# Designing a minibinder for an archaeal gingipain domain-containing protein

The surface this binder covers is a target helix rich in aromatic and other hydrophobic side chains, together with the loops beside it. The target is a gingipain domain-containing protein from Archaea, possibly a single domain of it, and the binder has 76 residues. All structures and outcomes here are computed predictions, and none comes from an assay.

Target sequence: MYTKEEAKKVIEFALSMGGKTATVIIDDSLWPFKTEMTLTKCDPWWDSGGNLRTNPRYNIDWDTRDTTTGTILAMGSFDFNDLEDGAEKLARQINESKAYLFMGGVAVSSPCSTER

Starting binder: NKRLRFLMQNYTKEEQRKRVEKVVDSFEDLDLAKEFLEDLLEILNSDFDFPPEFKKNKKDLKEIAEELIEEIEEEQ

Here is the predicted structure of the unmutated complex.
């Protein structure tokens, strides 16, 4: 099972790379697929009321691909501010997608996490 | 914000078994095949929110993994 601690190390590594975006491969040799995670440092934005918003601070886009064919099997996206929260979400979504791929579902996460 | 639900294919138990067996059979080392199955079971026993329409498939997948672990242990 992919742990929150492993996810945290990957996010920290992506942050250390220094760009606005960073892409890291999450590979588990036991499973027939690999996950590509892209972390983006979000810019401040203006809401519809004219207020400057500095949240979310980060976004992760991920996809999981068959290691042999390169076919996308699952994908998701989420925002976060706190590293612990981001690591928990990443680990949870990667593990959910692993089981979904054998049950028949294509696991896709909402960019808005109101249900999570 | 876009609420992303998924395109779902609801596999039969036989289809689930064939897919799990394909992964298990790809290992040369039975210890690694068992480790994969135990990892899958750990995920299935965790508190994840799978859609209700997959309740049967989750149960079936647990049974498949448990049965294959037993088969490996009999060969060891």
């Amino acid at each position: 099972m992919y742990t929150k601690e492993e996810a945290k190390k990957v996010i920290e590594f992506a942050l250390s790379m220094g760009g606005k975006t960073a892409t890291v491969i999450i590979d588990d040799s036991l499973w027939p697929f690999k996950t590509e995670m892209t972390l983006t440092k979000c810019d401040p934005w203006w809401d519809s009321g004219g207020n400057l918003r500095t949240n979310p601070r980060y976004n992760i886009d991920w996809d999981t691909r068959d290691t042999t064919t390169g076919t996308i099997l699952a994908m998701g996206s989420f925002d976060f501010n706190d590293l612990e929260d981001g690591a928990e979400k990443l680990a949870r979504q990667i593990n959910e997608s692993k089981a979904y791929l054998f049950m028949g579902g294509v696991a896709v996460s909402s960019p808005c996490s109101t249900e999570r | 914000n876009k609420r992303l639900r998924f395109l779902m294919q609801n596999y039969t138990k036989e289809e689930q078994r064939k897919r799990v067996e394909k992964v298990v059979d790809s290992f040369e080392d039975l210890d690694l095949a068992k480790e994969f199955l135990e990892d899958l079971l750990e995920i299935l026993n965790s508190d994840f929110d799978f859609p209700p329409e997959f309740k049967k498939n989750k149960k079936d997948l647990k049974e498949i993994a448990e049965e294959l672990i037993e088969e490996i242990e009999e060969e060891q």

Substitutions always refer to the binder. Each variant is built on the best design so far and compared with it.

## The hydrophobic face and its edges

What does L7F + E35W do to the starting design?

Prediction: Affinity is essentially unchanged. Loop residue 7 only grazes the target's V106 as either leucine or phenylalanine, and tryptophan in helix 3 lies against the target's L30 as glutamate does. Both sites seem to have room for extra bulk without rewarding it.

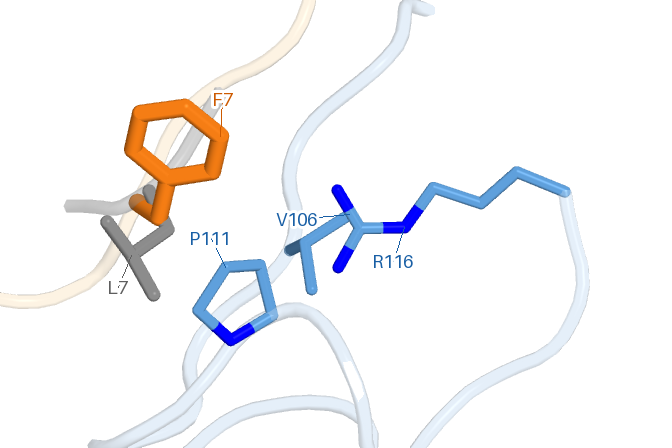
L7F near the target's V106, P111 and R116, with the old side chain gray, the new one orange and target residues blue. In every panel, a dashed line is a polar contact in that particular model; some don't hold up in repeat predictions, and the text doesn't count them.

How does F27E + L40P fare?

Prediction: The pair is expected to weaken binding greatly. Originally, F27 rests on the target's L30 and L40 on its W31, but the variant cannot be placed reliably, so its contacts are unknown. A charge beside a hydrophobic patch and a proline inside helix 3 are both plausible causes.

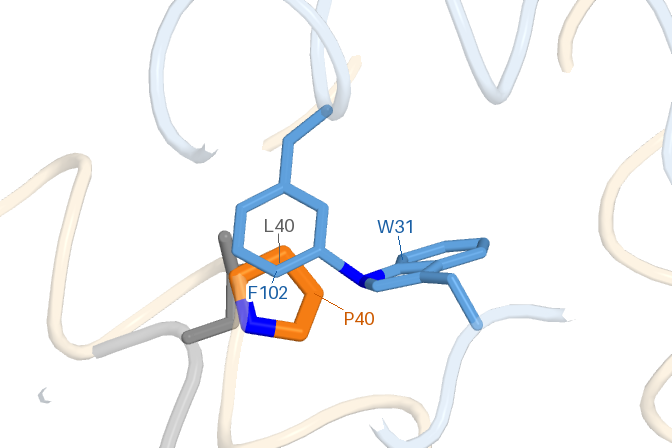
L40P with the target's W31 and F102.

What follows from Y11F + F50W?

Prediction: Binding stays about the same. Loop residue 11 keeps its contacts with the target's F102, M103 and G104, including a backbone hydrogen bond to M103, so its hydroxyl appears dispensable. W50 covers the target's A99, Y100 and M103, just as the smaller ring does.

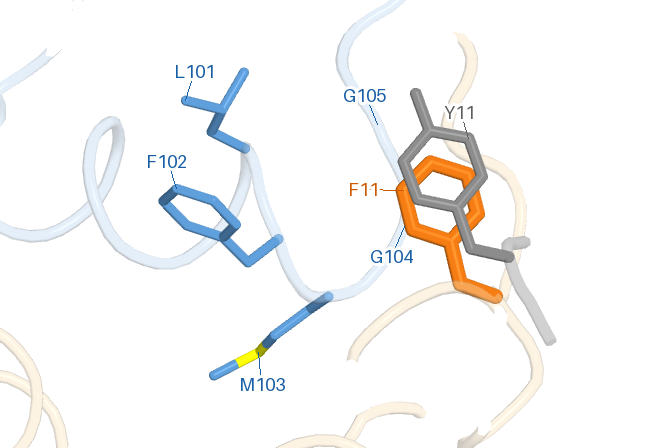
Y11F beside target residues L101 to G105.

What happens with F36S + E42D in helix 3?

Prediction: Computed affinity is much lower. F36 spans the target's W31 and F102, whereas serine only skims L30 and W31. The shorter D42 loses the target's M1, and binder residues L32 and I43 also shed contacts. Removing a ring from between two aromatics is probably costly, though the substitutions are not tested separately.

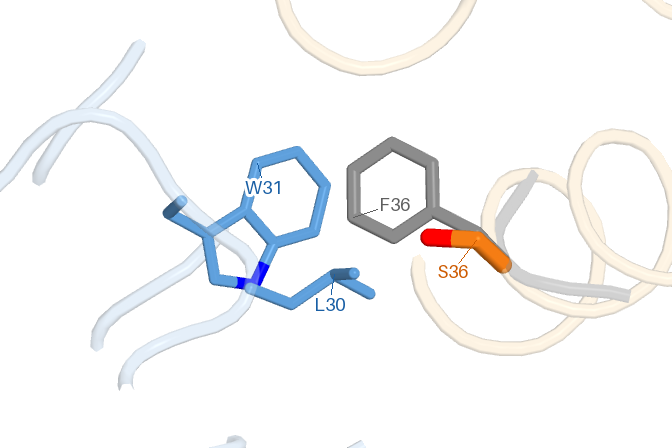
F36S with the target's L30 and W31, the old binder overlaid on the new pose.

## The N-terminal segment and the loops

Does K2R + Q9R alter binding?

Prediction: No appreciable change is expected. R2 in helix 1 sits more fully against the target's S110 than lysine does, and residue 9 moves its backbone hydrogen bond from the target's G104 to G105. Such a bond needs no particular side chain, which may explain the tolerance.

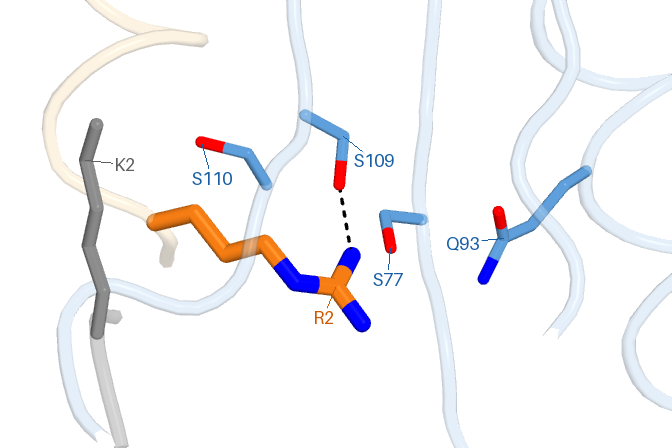
K2R near the target's S109 and S110, with the old binder superimposed on the new pose.

What about Y11F + D49T?

Prediction: Modelled affinity holds level. F11 again preserves the contacts of tyrosine. Loop residue 49 only brushes the target's E96 and Y100 as either aspartate or threonine, so its charge seems to matter little.

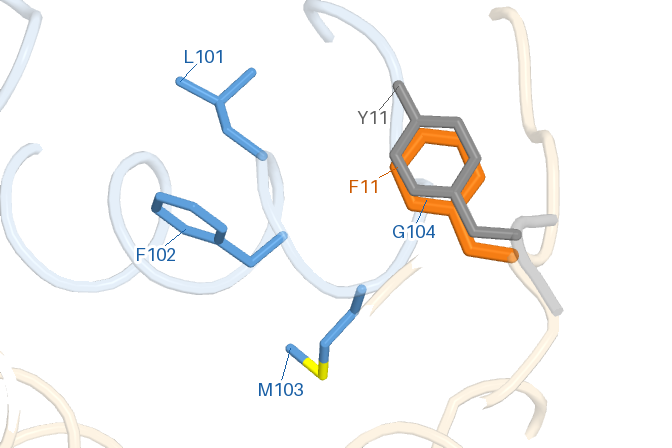
Y11F alongside the target's F102, M103 and G104.

What is the effect of L4I + Q16T?

Prediction: It is predicted to diminish binding. I4 keeps the target's S109 but loses V108. In helix 2, threonine gives up glutamine's contact with the target's M103 and only grazes F102. The binder's Y11 also loses its backbone bond to M103, which may outweigh a new salt bridge from binder K2 to target D79.

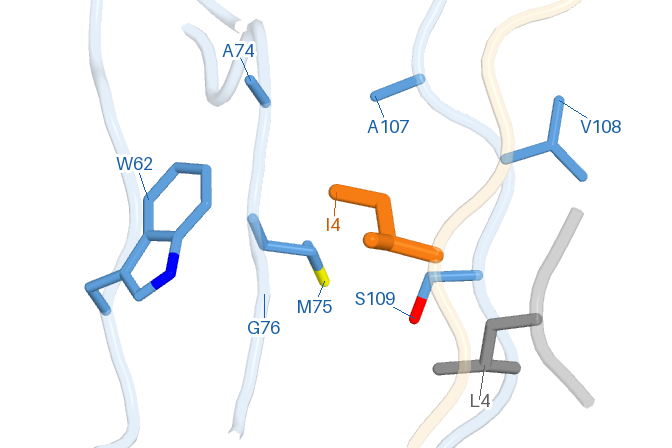
L4I among target residues including W62, M75, V108 and S109.

How does F6L + F27Y compare?

Prediction: The two designs are about even. Residue 6 in helix 1 is marginal to the interface either way. Y27 stays against the target's L30 and adds a hydrogen bond to its backbone, while binder residues Q16 and L32 lose contacts. The extra bond brings no evident net gain.

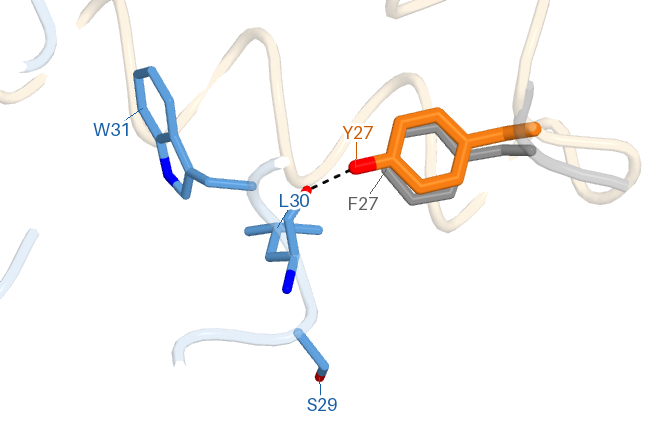
F27Y beside the target's S29, L30 and W31.

What comes of L4Q + E42I?

Prediction: Expected affinity hardly moves. Glutamine abandons leucine's contacts with the target's V108 and S109, suggesting that this end of the binder contributes little. Isoleucine retains glutamate's contact with the target's M1, so position 42 apparently needs no charge.

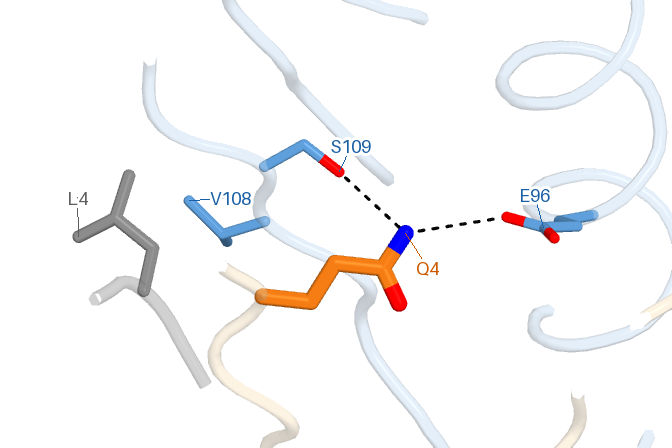
L4Q near the target's E96, V108 and S109, the old binder laid over the new pose.

## Along the target helix and its flanking loops

What does F48L + L61Q do?

Prediction: Modelled affinity is lower. Loop residue 48 still meets the target's R92, N95 and E96. In helix 4, Q61 remains against the target's F102 and gains a hydrogen bond to its backbone. The contacts do not explain the decline, although burying a polar amide beside that ring could be costly.

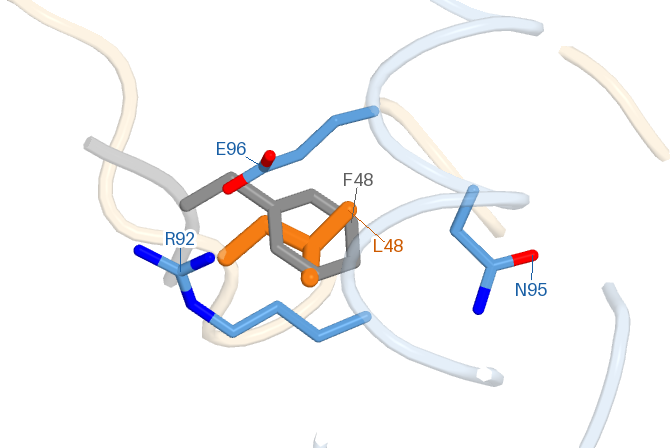
F48L with the target's R92, N95 and E96.

And R3K + F48V?

Prediction: Binding is computed to be much the same. Residue 3 loses a faint contact with the target's S110. Valine reaches only E96 of the three target residues that phenylalanine covers, so a large ring at 48 seems optional. This shifts suspicion in the previous variant toward L61Q.

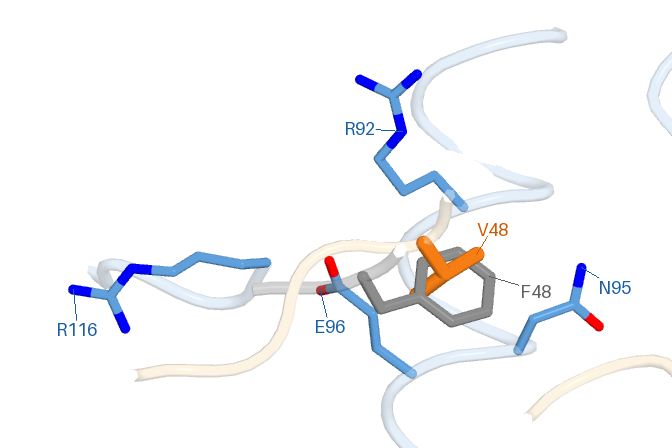
F48V near the target's R92, N95 and E96.

How does the binder respond to N1M + I43L?

Prediction: The pair is predicted to weaken binding sharply. The new terminal methionine only skims the target's S77 and E115. In helix 3, L43 meets the same target residues as isoleucine: M1, W31, N95 and K98. Elsewhere, binder residues 4 to 6 gain contacts, while Y11 loses the target's F102 and M103, backbone bond included. That rearrangement may underlie the drop.

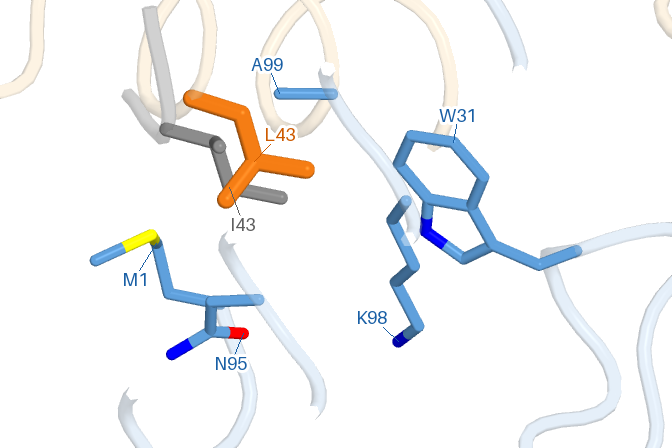
L43 replacing I43 among the target's M1, W31, N95, K98 and A99.

What changes with R3K + L4I?

Prediction: Affinity stays roughly where it is. Residue 3 remains peripheral, while residue 4 moves from the target's V108 and S109 to W62, Q93, S97 and Y100. Helix 1 seems able to settle in several ways. This tolerance of L4I makes Q16T the likelier liability in their earlier pairing.

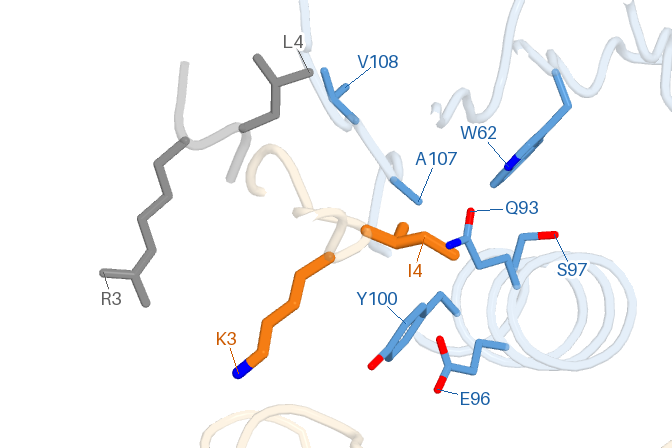
L4I and R3K with target residues including W62, S97, Y100 and V108, the old binder overlaid on the new pose.

What results from K2D + F48Y?

Prediction: The pair is predicted to strengthen binding, and this becomes the best design so far. Residue 2 exchanges faint contacts with the target's S110 and P111 for equally faint ones with S109 and C112. Y48 keeps the target's R92, N95 and E96 and adds a hydrogen bond to N95. A ring with a hydroxyl plausibly suits this polar stretch, though D2 may also contribute.

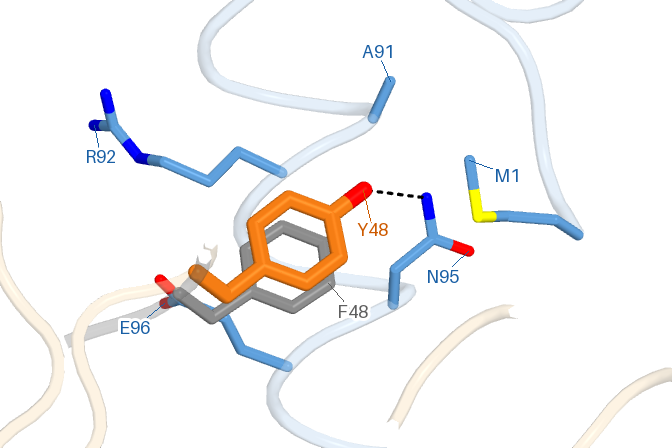
F48Y beside the target's R92, N95 and E96.

With D2 and Y48 carried forward, what does M8W + Y48R do?

Prediction: It is expected to diminish binding. Loop residue 8 only brushes the target's V106 before and after. R48 forms a salt bridge with the target's E88, but loses N95 and E96 and brings positive charge close to R92. That repulsion and the lost hydrogen bond may outweigh the bridge, although W8 cannot be excluded.

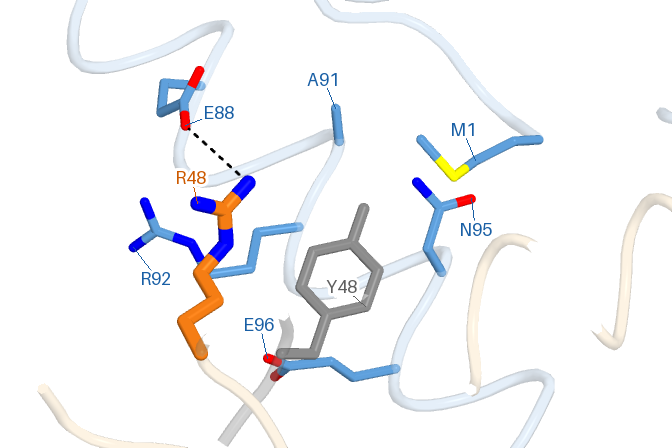
Y48R near the target's E88, R92, N95 and E96.

How does L7I + P51E turn out?

Prediction: It is predicted to boost binding, making this the best design so far. Residue 7 still only grazes the target's V106. Loop residue 51 trades proline's packing against the target's Y100 for a hydrogen bond from its own backbone to that residue. Replacing proline frees a backbone NH, which could explain the gain without involving glutamate's charge.

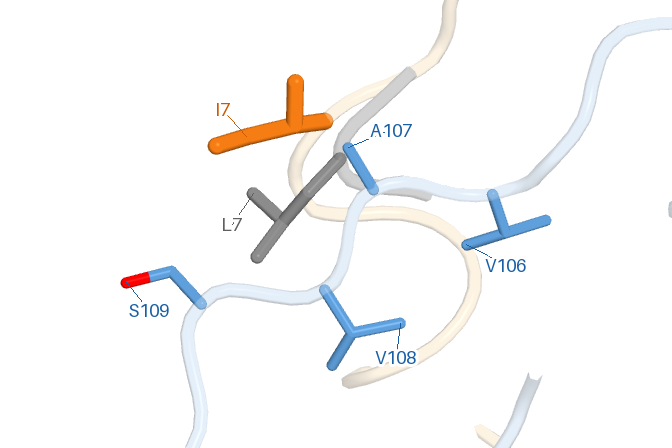
L7I beside target residues V106 to S109.

With I7 and E51 now included, what does N1M + I7L do?

Prediction: Computed affinity is about equal, so neither substitution is kept. Methionine reaches the target's D79, where asparagine has no lasting contact, and leucine grazes the target's V106 as isoleucine does. Since restoring L7 costs nothing evident, P51E probably drives the preceding gain. Likewise, tolerance of N1M here points to I43L in the earlier large drop.

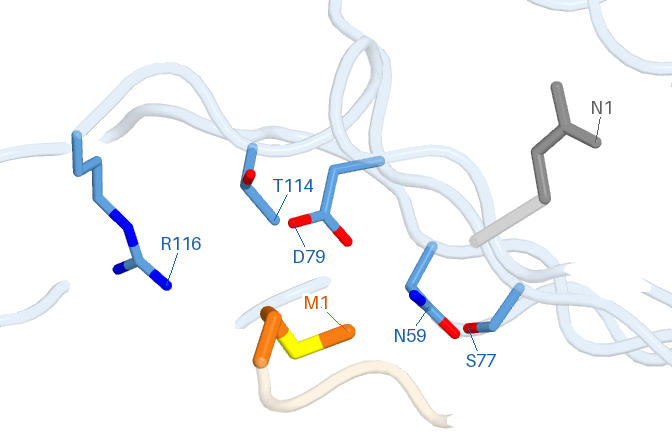
N1M near the target's S77, D79 and R116, with the old binder superimposed on the new pose.

What is the outcome of V20Y + E35Y?

Prediction: Predicted affinity is far lower. Y20 in helix 2 still contacts the target's F102, and Y35 its L30. The binder's Q16 and R19 gain hydrogen bonds to the target backbone, but Y11 loses its hold on F102 and M103. Because position 35 tolerates tryptophan, crowding by the larger residue at 20 is the likelier cause.

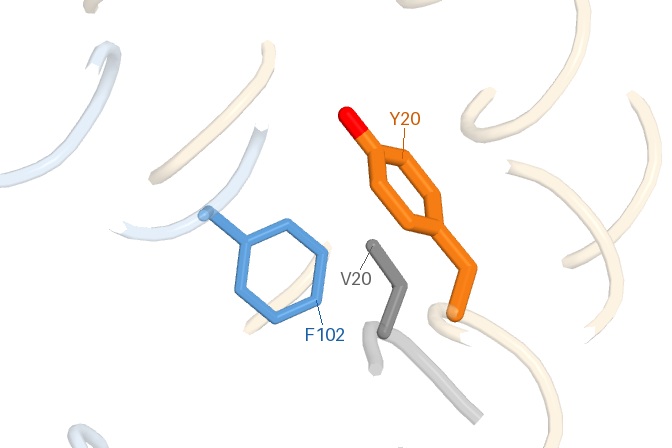
V20Y against the target's F102.

## The interface as a whole

The best design overall carries K2D + L7I + F48Y + P51E. Its predicted affinity is much higher than that of the starting design, and its interface is modelled with confidence.

Final binder: NDRLRFIMQNYTKEEQRKRVEKVVDSFEDLDLAKEFLEDLLEILNSDYDFEPEFKKNKKDLKEIAEELIEEIEEEQ

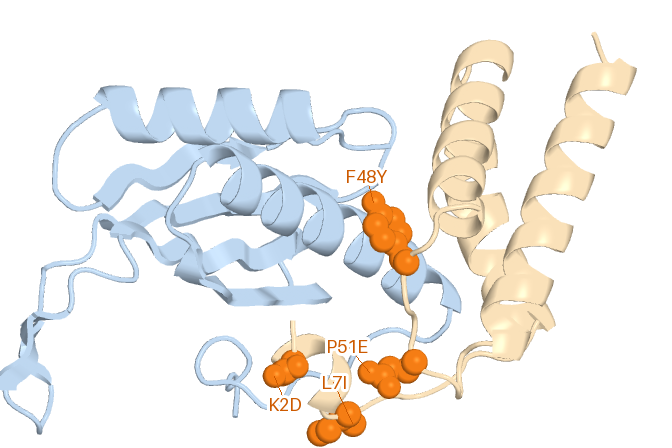
The final complex, with the target pale blue, the binder pale orange and side chains that differ from the start as orange spheres.

The predictions favor a closely fitted hydrophobic face over the target's L30, W31, F102 and M103. On the binder, this means aromatic rings at 27 and 36, a compact valine at 20, leucines at 40 and 61, and isoleucine at 43. Rings at 11 and 50 cover the target's M103, with glutamine at 16 alongside. The backbone bond from residue 11 to M103 appears worth preserving, since three variants with lower predicted affinity lose it.

At the rim, the predictions favor tyrosine at 48, bonding to the target's N95, and a free backbone NH at 51, bonding to its Y100. Much of the binder's N-terminal segment tolerates change, as do positions 35 and 49.

Because the substitutions come in pairs, individual liabilities remain inferences. The predictions argue against bulk at 20, charge at 27, proline at 40, small or polar replacements at 36 and 61, threonine at 16, leucine at 43, and positive charge at 48 beside the target's R92.